# Fitting a nanobody to an enterococcal XRE family regulator

The surface this nanobody covers is a patch of helices and loops on an XRE family transcriptional regulator from Enterococcus, with greasy side chains lying among charged ones.

Target sequence: MESNLIHSKLKMKGKNVEWLANEMTAYGQPISASTIYKKLKGEVVFKASDIKLISQLLDFNNEEIMTIFFSELVSKKTHISVERIVMNEKKY

Starting nanobody: EVQLVESGGGLVQAGGSLRLFCAASGFTLDDSEMAWLRQAPGKRREWVALIVEDDFPVYADSVKDRFTISRDNAKNTVSLQMNSLKPEDTAIYFCARVEGRPGALWGQGTQVTVSS

Predicted structure:
Amino acid sequence: MESNLIHSKLKMKGKNVEWLANEMTAYGQPISASTIYKKLKGEVVFKASDIKLISQLLDFNNEEIMTIFFSELVSKKTHISVERIVMNEKKY
Amino acid sequence: EVQLVESGGGLVQAGGSLRLFCAASGFTLDDSEMAWLRQAPGKRREWVALIVEDDFPVYADSVKDRFTISRDNAKNTVSLQMNSLKPEDTAIYFCARVEGRPGALWGQGTQVTVSS
Repeated sequence: MESNLIHSKLKMKGKNVEWLANEMTAYGQPISASTIYKKLKGEVVFKASDIKLISQLLDFNNEEIMTIFFSELVSKKTHISVERIVMNEKKY
Repeated sequence: EVQLVESGGGLVQAGGSLRLFCAASGFTLDDSEMAWLRQAPGKRREWVALIVEDDFPVYADSVKDRFTISRDNAKNTVSLQMNSLKPEDTAIYFCARVEGRPGALWGQGTQVTVSS
């Protein structure tokens, strides 16, 4: 997950994580700024409803949604066979 | 015993349609983000479509308005309806379960060939 893009988009809009929490809550998805910070750190996962509403509030297009929330599918620095290599690599 | 098996690929004329299917076994799709990706010969793998939930599909710009991803939880399948096919859509198409870490579950792939 590329959480830096969420922070950058908030800054560009002159907003912060507290604003995001308030907007999500106003749209019927109660959430605290503390919980959003945990999600941005990767300590708590973004639910599908979070991804949908955040993307609407911050005006993310499909490429941004993929880069931010599904970056493992979008890696441009790896050859196509890396997906098969990852599937075939040793378990940790 | 967790598996994804793709099917429905084949040879089709440009402008035609195909429907791909991805059958899951060993887990239920209800709580999984599922994706279709494709790899053309000598090209990088590219994502095609993702379904986060039934009313939240995401499409690559190159296939937007031509392809439709959908999920059938009763059949435990994800499908990709491909319309207005072009020669540049020729690729091996893969179904994947997104896990948010290395080791995403992948199917074996199904070949789609679009002739001009």

Residues are numbered sequentially along each chain, not by an antibody scheme. All structures and shifts in binding here are computed, not measured. Each variant is built on the parent, the best design so far, and its changes are kept only if it is predicted to bind better.

## 1. E53L and V58I

In the binder's CDR2, Glu53 rests on target Ala48, and Val58 on target Asn62 and Met66. Does the variant with E53L and V58I bind better or worse than the parent?

Neither: predicted binding is about the same. The pose shifts, Leu53 keeps Ala48, and Ile58 trades Met66 for target Ile65, apparently an even exchange.

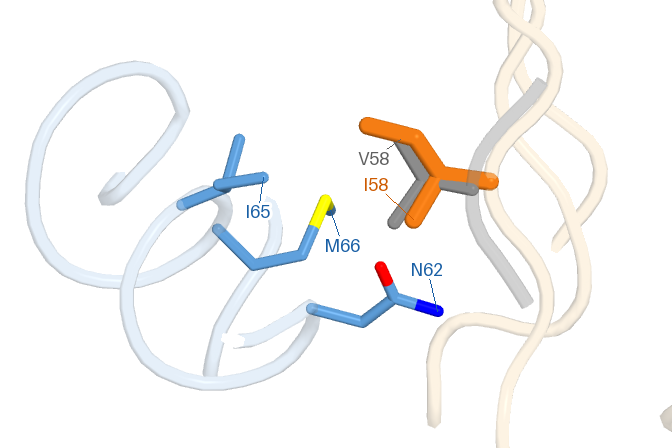
V58I beside target Asn62, Ile65 and Met66, with the old side chain gray, the new one orange and target residues blue. Dashes in these pictures mark polar contacts in a single prediction; the text follows the consensus of the predictions, so the two can differ.

## 2. A35Y and V58I

The binder's Ala35, in CDR1, grazes target Leu73, while its Val58 meets target Asn62 and Met66. With A35Y and V58I, does it still hold on as well?

No, it is predicted to hold far less well, and no reliable pose emerges. Since V58I was tolerated before, the bulky tyrosine is the likelier culprit.

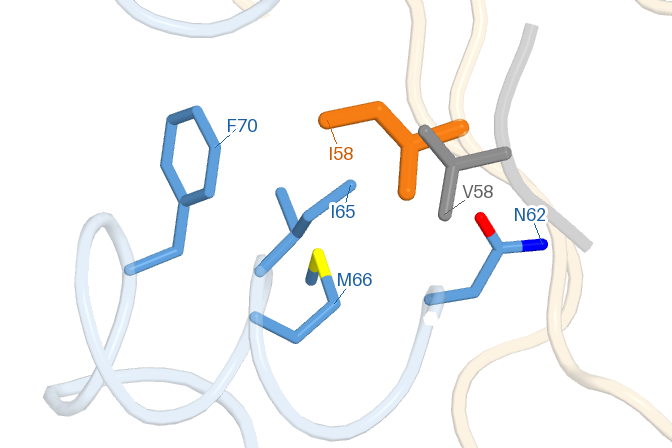
V58I near target Asn62, Ile65, Met66 and Phe70.

## 3. D55N and F56L

In CDR2, binder Asp55 forms a salt bridge with target Lys52, and binder Phe56 lies against target Ile51, Lys52 and Ile65. How do D55N and F56L affect the favourability of binding?

It falls steeply in the prediction, leaving no dependable pose. A charge and an aromatic ring vanish together, and either loss could matter.

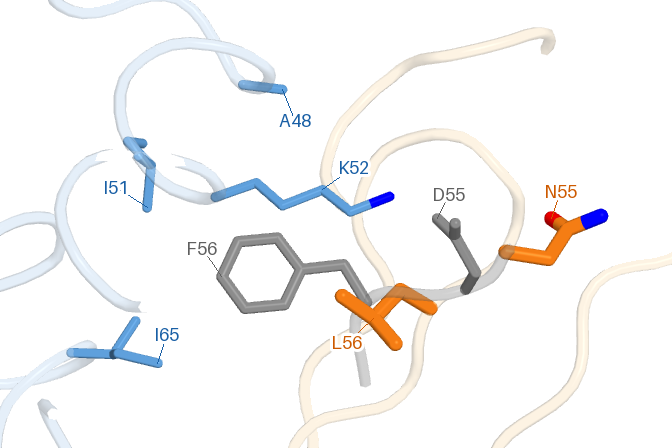
F56L and D55N near target Ala48, Ile51, Lys52 and Ile65.

## 4. E99R and A104I

Neither Glu99 nor Ala104, in the binder's CDR3, has a lasting target contact. How does the variant with E99R and A104I compare with the parent?

Predicted binding improves, and this variant becomes the parent. In a shifted pose, Arg99 hydrogen-bonds to the backbone of target Phe46 and lies against target Phe70, while Ile104 meets target Glu72. Binder Val52 also reaches target Ile51, and binder Glu53 bonds to the backbone of target Ser49. Both longer side chains plausibly help by reaching unused surface.

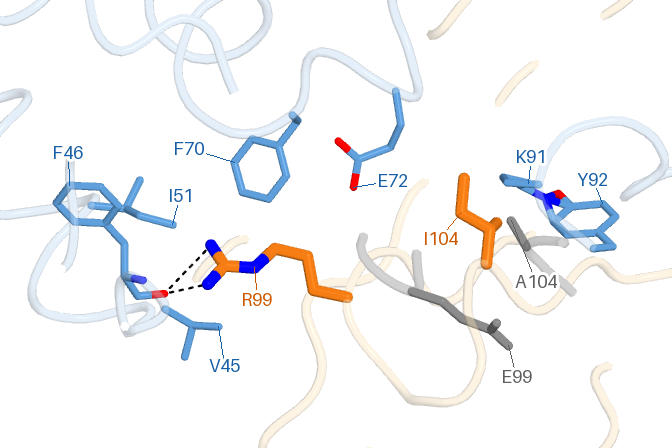
E99R and A104I with target Val45, Phe46, Ile51, Phe70 and Glu72.

## 5. E53I and Y59G

Binder Glu53 touches target Ala48 and Ser49, and the backbone of binder Tyr59, also in CDR2, bonds to target Asn62. Does the grip survive E53I and Y59G?

Yes, the modelled hold is about as good. Ile53 rests on target Ala48 and Lys52, and Gly59 keeps the backbone bond, which needs no side chain.

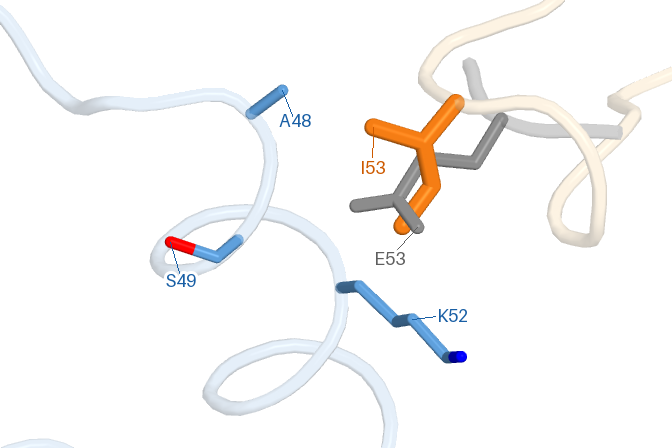
E53I beside target Ala48, Ser49 and Lys52.

## 6. E33Y and L50F

The binder's Glu33 (CDR1) leans on target Phe70, and its Leu50 (CDR2) on target Met66 and Phe70. What do E33Y and L50F do to the favourability of binding?

Computed favourability drops sharply. Tyr33 adds target Val45 and a bond to the backbone of Phe46, and Phe50 adds target Leu73. But the pose moves, and binder Val52 and Glu53 lose contacts. The rings may wedge CDR2 out of place.

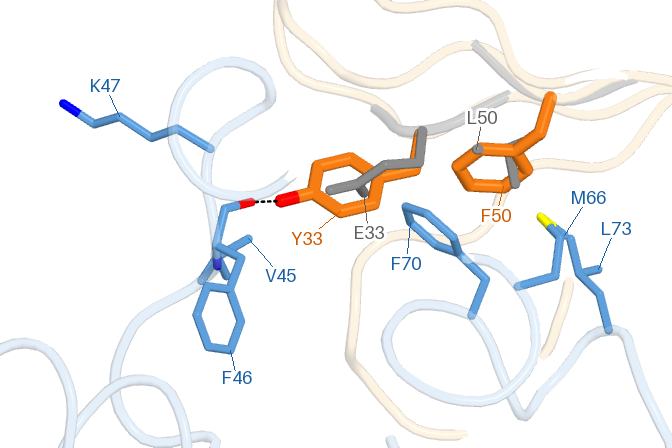
L50F and E33Y near target Val45, Phe46, Met66, Phe70 and Leu73, with the old binder laid onto the new pose.

## 7. L50F and R99Y

Binder Leu50 touches target Met66 and Phe70, and binder Arg99 touches target Phe46 and Phe70. Does the nanobody bind more or less tightly with L50F and R99Y?

Far less tightly, by prediction, with no trustworthy pose. Both variants containing Phe50 fare badly, hinting at crowding, though losing arginine's hydrogen bond could also contribute.

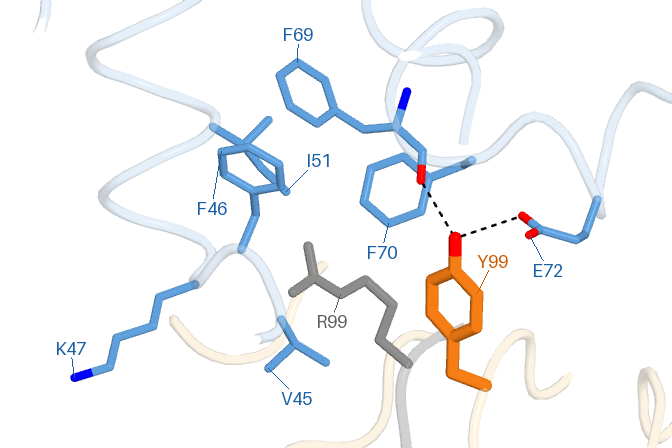
R99Y near target Val45, Phe46, Phe69 and Phe70.

## 8. V58S and R99L

Binder Val58 now covers target Asn62, Ile65 and Met66, while binder Arg99 bonds to target Phe46. Does the nanobody hold as well after V58S and R99L?

No, its expected hold is much weaker, and its placement is uncertain. Serine offers little greasy surface and leucine's side chain cannot hydrogen-bond, so two anchors may go at once.

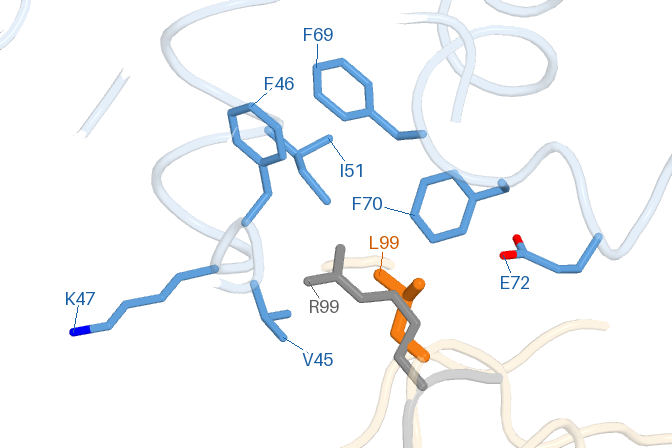
R99L near target Val45, Phe46, Phe69 and Phe70.

## 9. L50N and F56L

Binder Leu50 sits on target Met66 and Phe70, and binder Phe56 on target Ile51, Lys52 and Ile65. How does favourability respond to L50N and F56L?

It is predicted to plunge, and no convincing pose appears. Polar asparagine probably suits this greasy patch poorly, and leucine may not replace the flat ring.

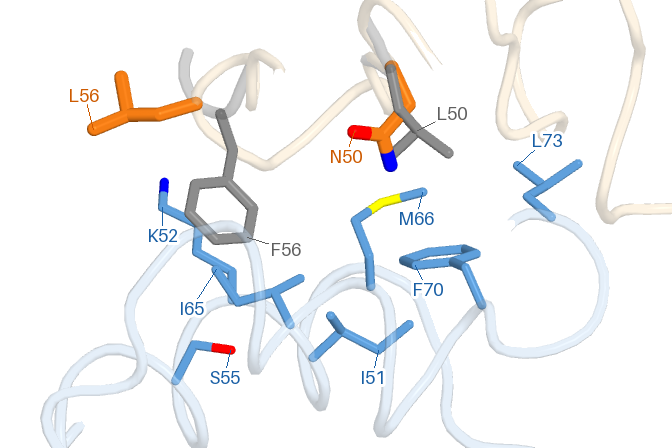
F56L and L50N near target Ile51, Lys52, Ile65, Met66 and Phe70, with the variant laid onto the earlier pose.

## 10. F56W and I104P

Binder Phe56 contacts target Ile51, Lys52 and Ile65, and binder Ile104 contacts target Glu72. Would a variant carrying F56W and I104P bind better or worse than the parent?

Worse: predicted binding drops. Trp56 keeps the same partners, but Pro104 has none, and several CDR2 contacts disappear, including binder Asp55's salt bridge. Either the larger ring or the lost CDR3 contact could be responsible.

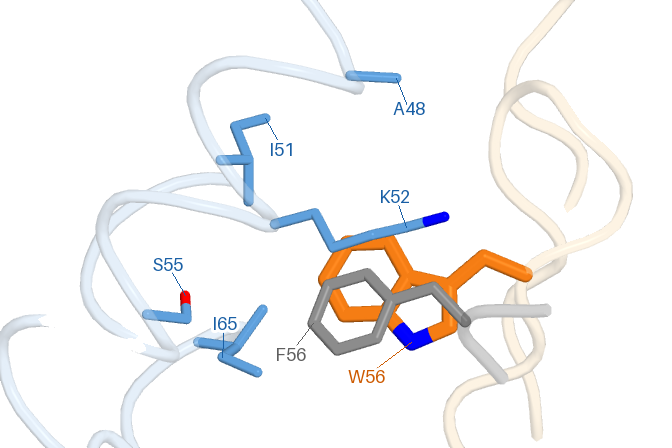
F56W beside target Ile51, Lys52 and Ile65.

## 11. F56S and V58M

The binder's Phe56 and Val58 together span target Ile51, Lys52, Asn62, Ile65 and Met66. Does it hold on as well with F56S and V58M?

No, the modelled hold is far weaker. Met58 keeps valine's partners, but Ser56 only hydrogen-bonds to target Lys52, and binder Asp55's salt bridge breaks. New contacts elsewhere seemingly cannot repay the ring's lost packing.

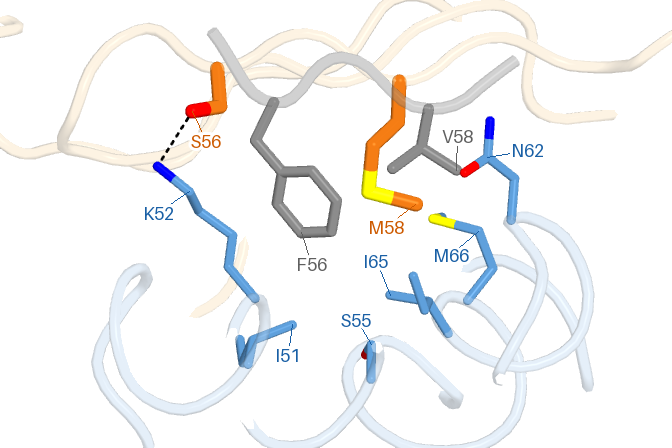
V58M and F56S with target Ile51, Lys52, Asn62, Ile65 and Met66.

## 12. V58T and Y59D

Binder Val58 touches target Asn62, Ile65 and Met66, and binder Tyr59 makes its backbone bond to Asn62. How do V58T and Y59D affect favourability?

It goes down in the prediction. Asp59 adds a hydrogen bond to Asn62, but Thr58 loses Ile65 and Met66, and other CDR2 contacts slip. Polar bonding seems a poor substitute for nonpolar packing here.

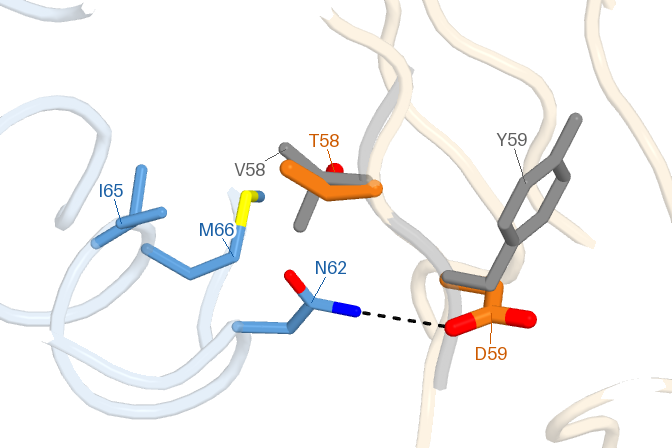
V58T and Y59D beside target Asn62, Ile65 and Met66.

## 13. R99E and I104M

Binder Arg99 engages target Phe46 and Phe70, and binder Ile104 meets target Glu72. Is binding stronger or weaker with R99E and I104M?

Weaker, according to the prediction. The pose shifts, and Met104 adds target Leu73, but Glu99 finds no stable partner. This points to arginine mattering, since glutamate's side chain cannot donate a hydrogen bond to the target's backbone.

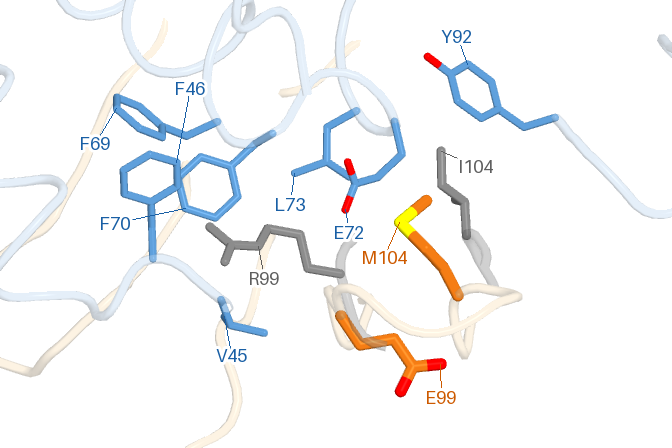
I104M and R99E near target Phe46, Phe70, Glu72 and Leu73.

## 14. D55F and V98I

Binder Asp55 pairs with target Lys52, while binder Val98, in CDR3, touches target Phe70, Glu72 and Leu73. Is the hold as good after D55F and V98I?

No, it is expected to weaken. In a shifted pose, Phe55 trades the salt bridge for target Ala48, and Ile98 loses Phe70. Extra bulk may unseat the loops.

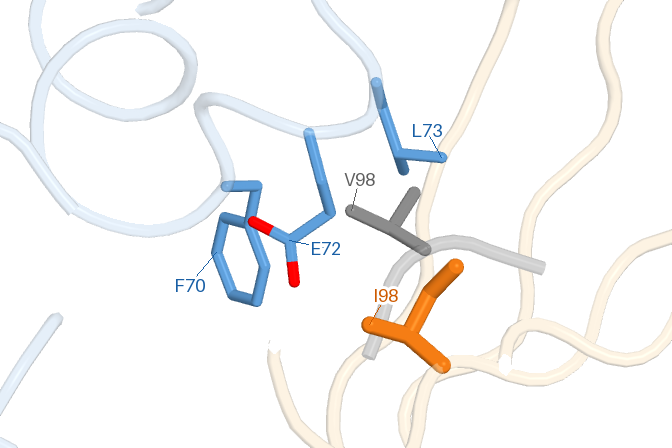
V98I beside target Phe70, Glu72 and Leu73.

## 15. A35G and F56Q

Binder Ala35 just brushes target Leu73, and binder Phe56 rests on target Ile51, Lys52 and Ile65. What happens to favourability with A35G and F56Q?

Its computed value falls a long way, with no credible pose. Every variant lacking a ring at binder position 56 fares very badly, which implicates glutamine, though glycine may also loosen the fold.

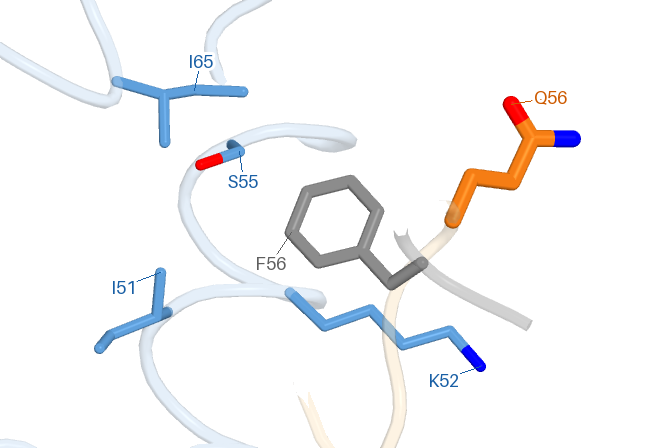
F56Q near target Ile51, Lys52, Ser55 and Ile65, with the variant laid onto the earlier pose.

## 16. E53S and D55G

Binder Glu53 contacts target Ala48 and Ser49, and binder Asp55 bridges to target Lys52. With E53S and D55G, does the variant bind more or less tightly than the parent?

Neither: predicted binding stays about level. Ser53 hardly reaches Ala48, Gly55 has no partner, and other contacts fade, although binder Asp54 gains Ala48. The contacts do not explain this tolerance, but the salt bridge appears dispensable.

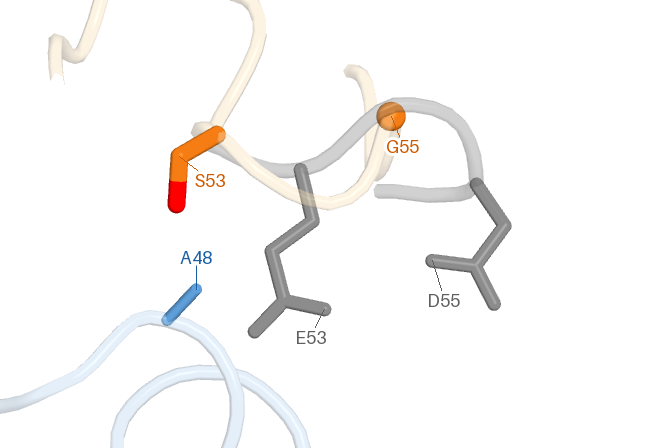
E53S and D55G near target Ala48, with the old binder laid onto the new pose.

## 17. L50V and E53D

Binder Leu50 lies on target Met66 and Phe70, and binder Glu53 on target Ala48 and Ser49. Does the binder hold as well with L50V and E53D?

Yes, about as well in the model. Val50 keeps both partners, while Asp53 loses touch with the target. A smaller greasy side chain appears sufficient at 50.

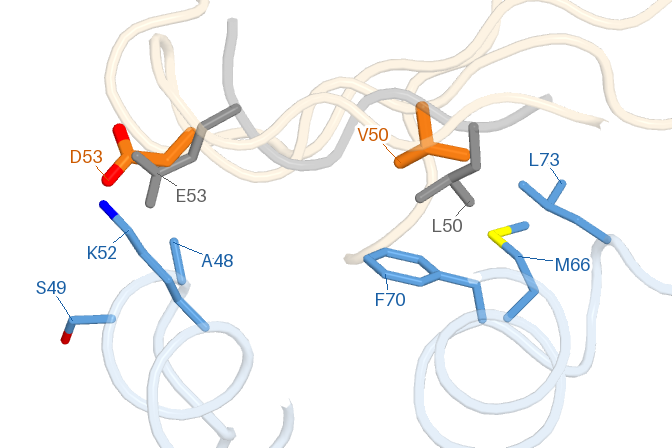
L50V and E53D near target Ala48, Ser49, Met66 and Phe70.

## 18. L50V and V98P

Binder Leu50 meets target Met66 and Phe70, and binder Val98 meets target Phe70, Glu72 and Leu73. How is favourability affected by L50V and V98P?

It goes up in the prediction, so both changes are kept. Val50 retains its partners, and Pro98 keeps Phe70 and Leu73. Binder Glu53 swaps its bond to target Ser49 for a salt bridge with Lys52, and binder Phe56 trades target Ile51 for Ser55. Proline may stiffen CDR3 usefully, but it is never tested alone.

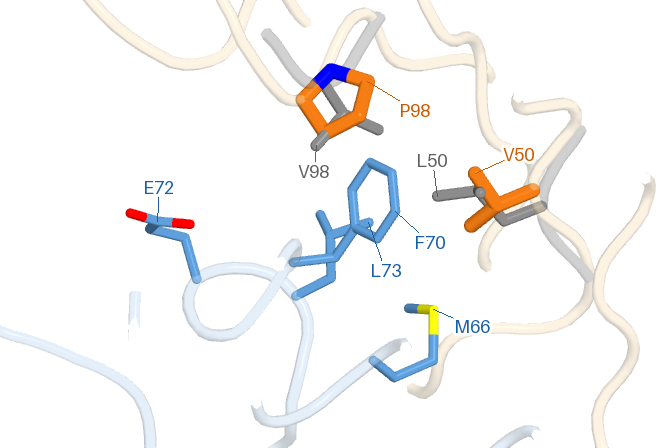
L50V and V98P beside target Met66, Phe70, Glu72 and Leu73.

## What this target wants

The best design carries L50V, V98P, E99R and A104I. It has a confidently modelled interface and is predicted to bind far better than the start.

Final nanobody: EVQLVESGGGLVQAGGSLRLFCAASGFTLDDSEMAWLRQAPGKRREWVAVIVEDDFPVYADSVKDRFTISRDNAKNTVSLQMNSLKPEDTAIYFCARPRGRPGILWGQGTQVTVSS

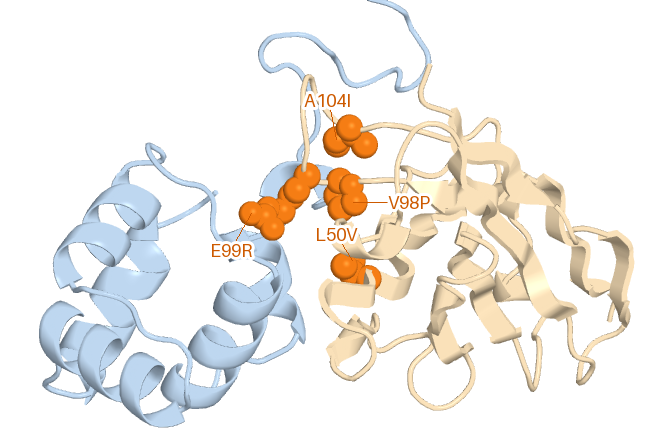
The final complex, with the target pale blue, the binder pale orange and the changed side chains as orange spheres.

The predictions favor compact nonpolar side chains at binder positions 50, 58 and 98, over target Ile65, Met66, Phe70 and Leu73. They favor phenylalanine at binder position 56, against target Lys52 and Ile65, and arginine at 99, reaching the backbone of target Phe46, alongside isoleucine at 104 by target Glu72. Binder positions 53, 55 and 59 look more forgiving.

Because the changes come in pairs, individual blame is inferred. Still, the predictions argue against large rings at binder positions 33, 35 and 50, polar side chains at 50 and 58, and giving up the binder's Phe56 or Arg99.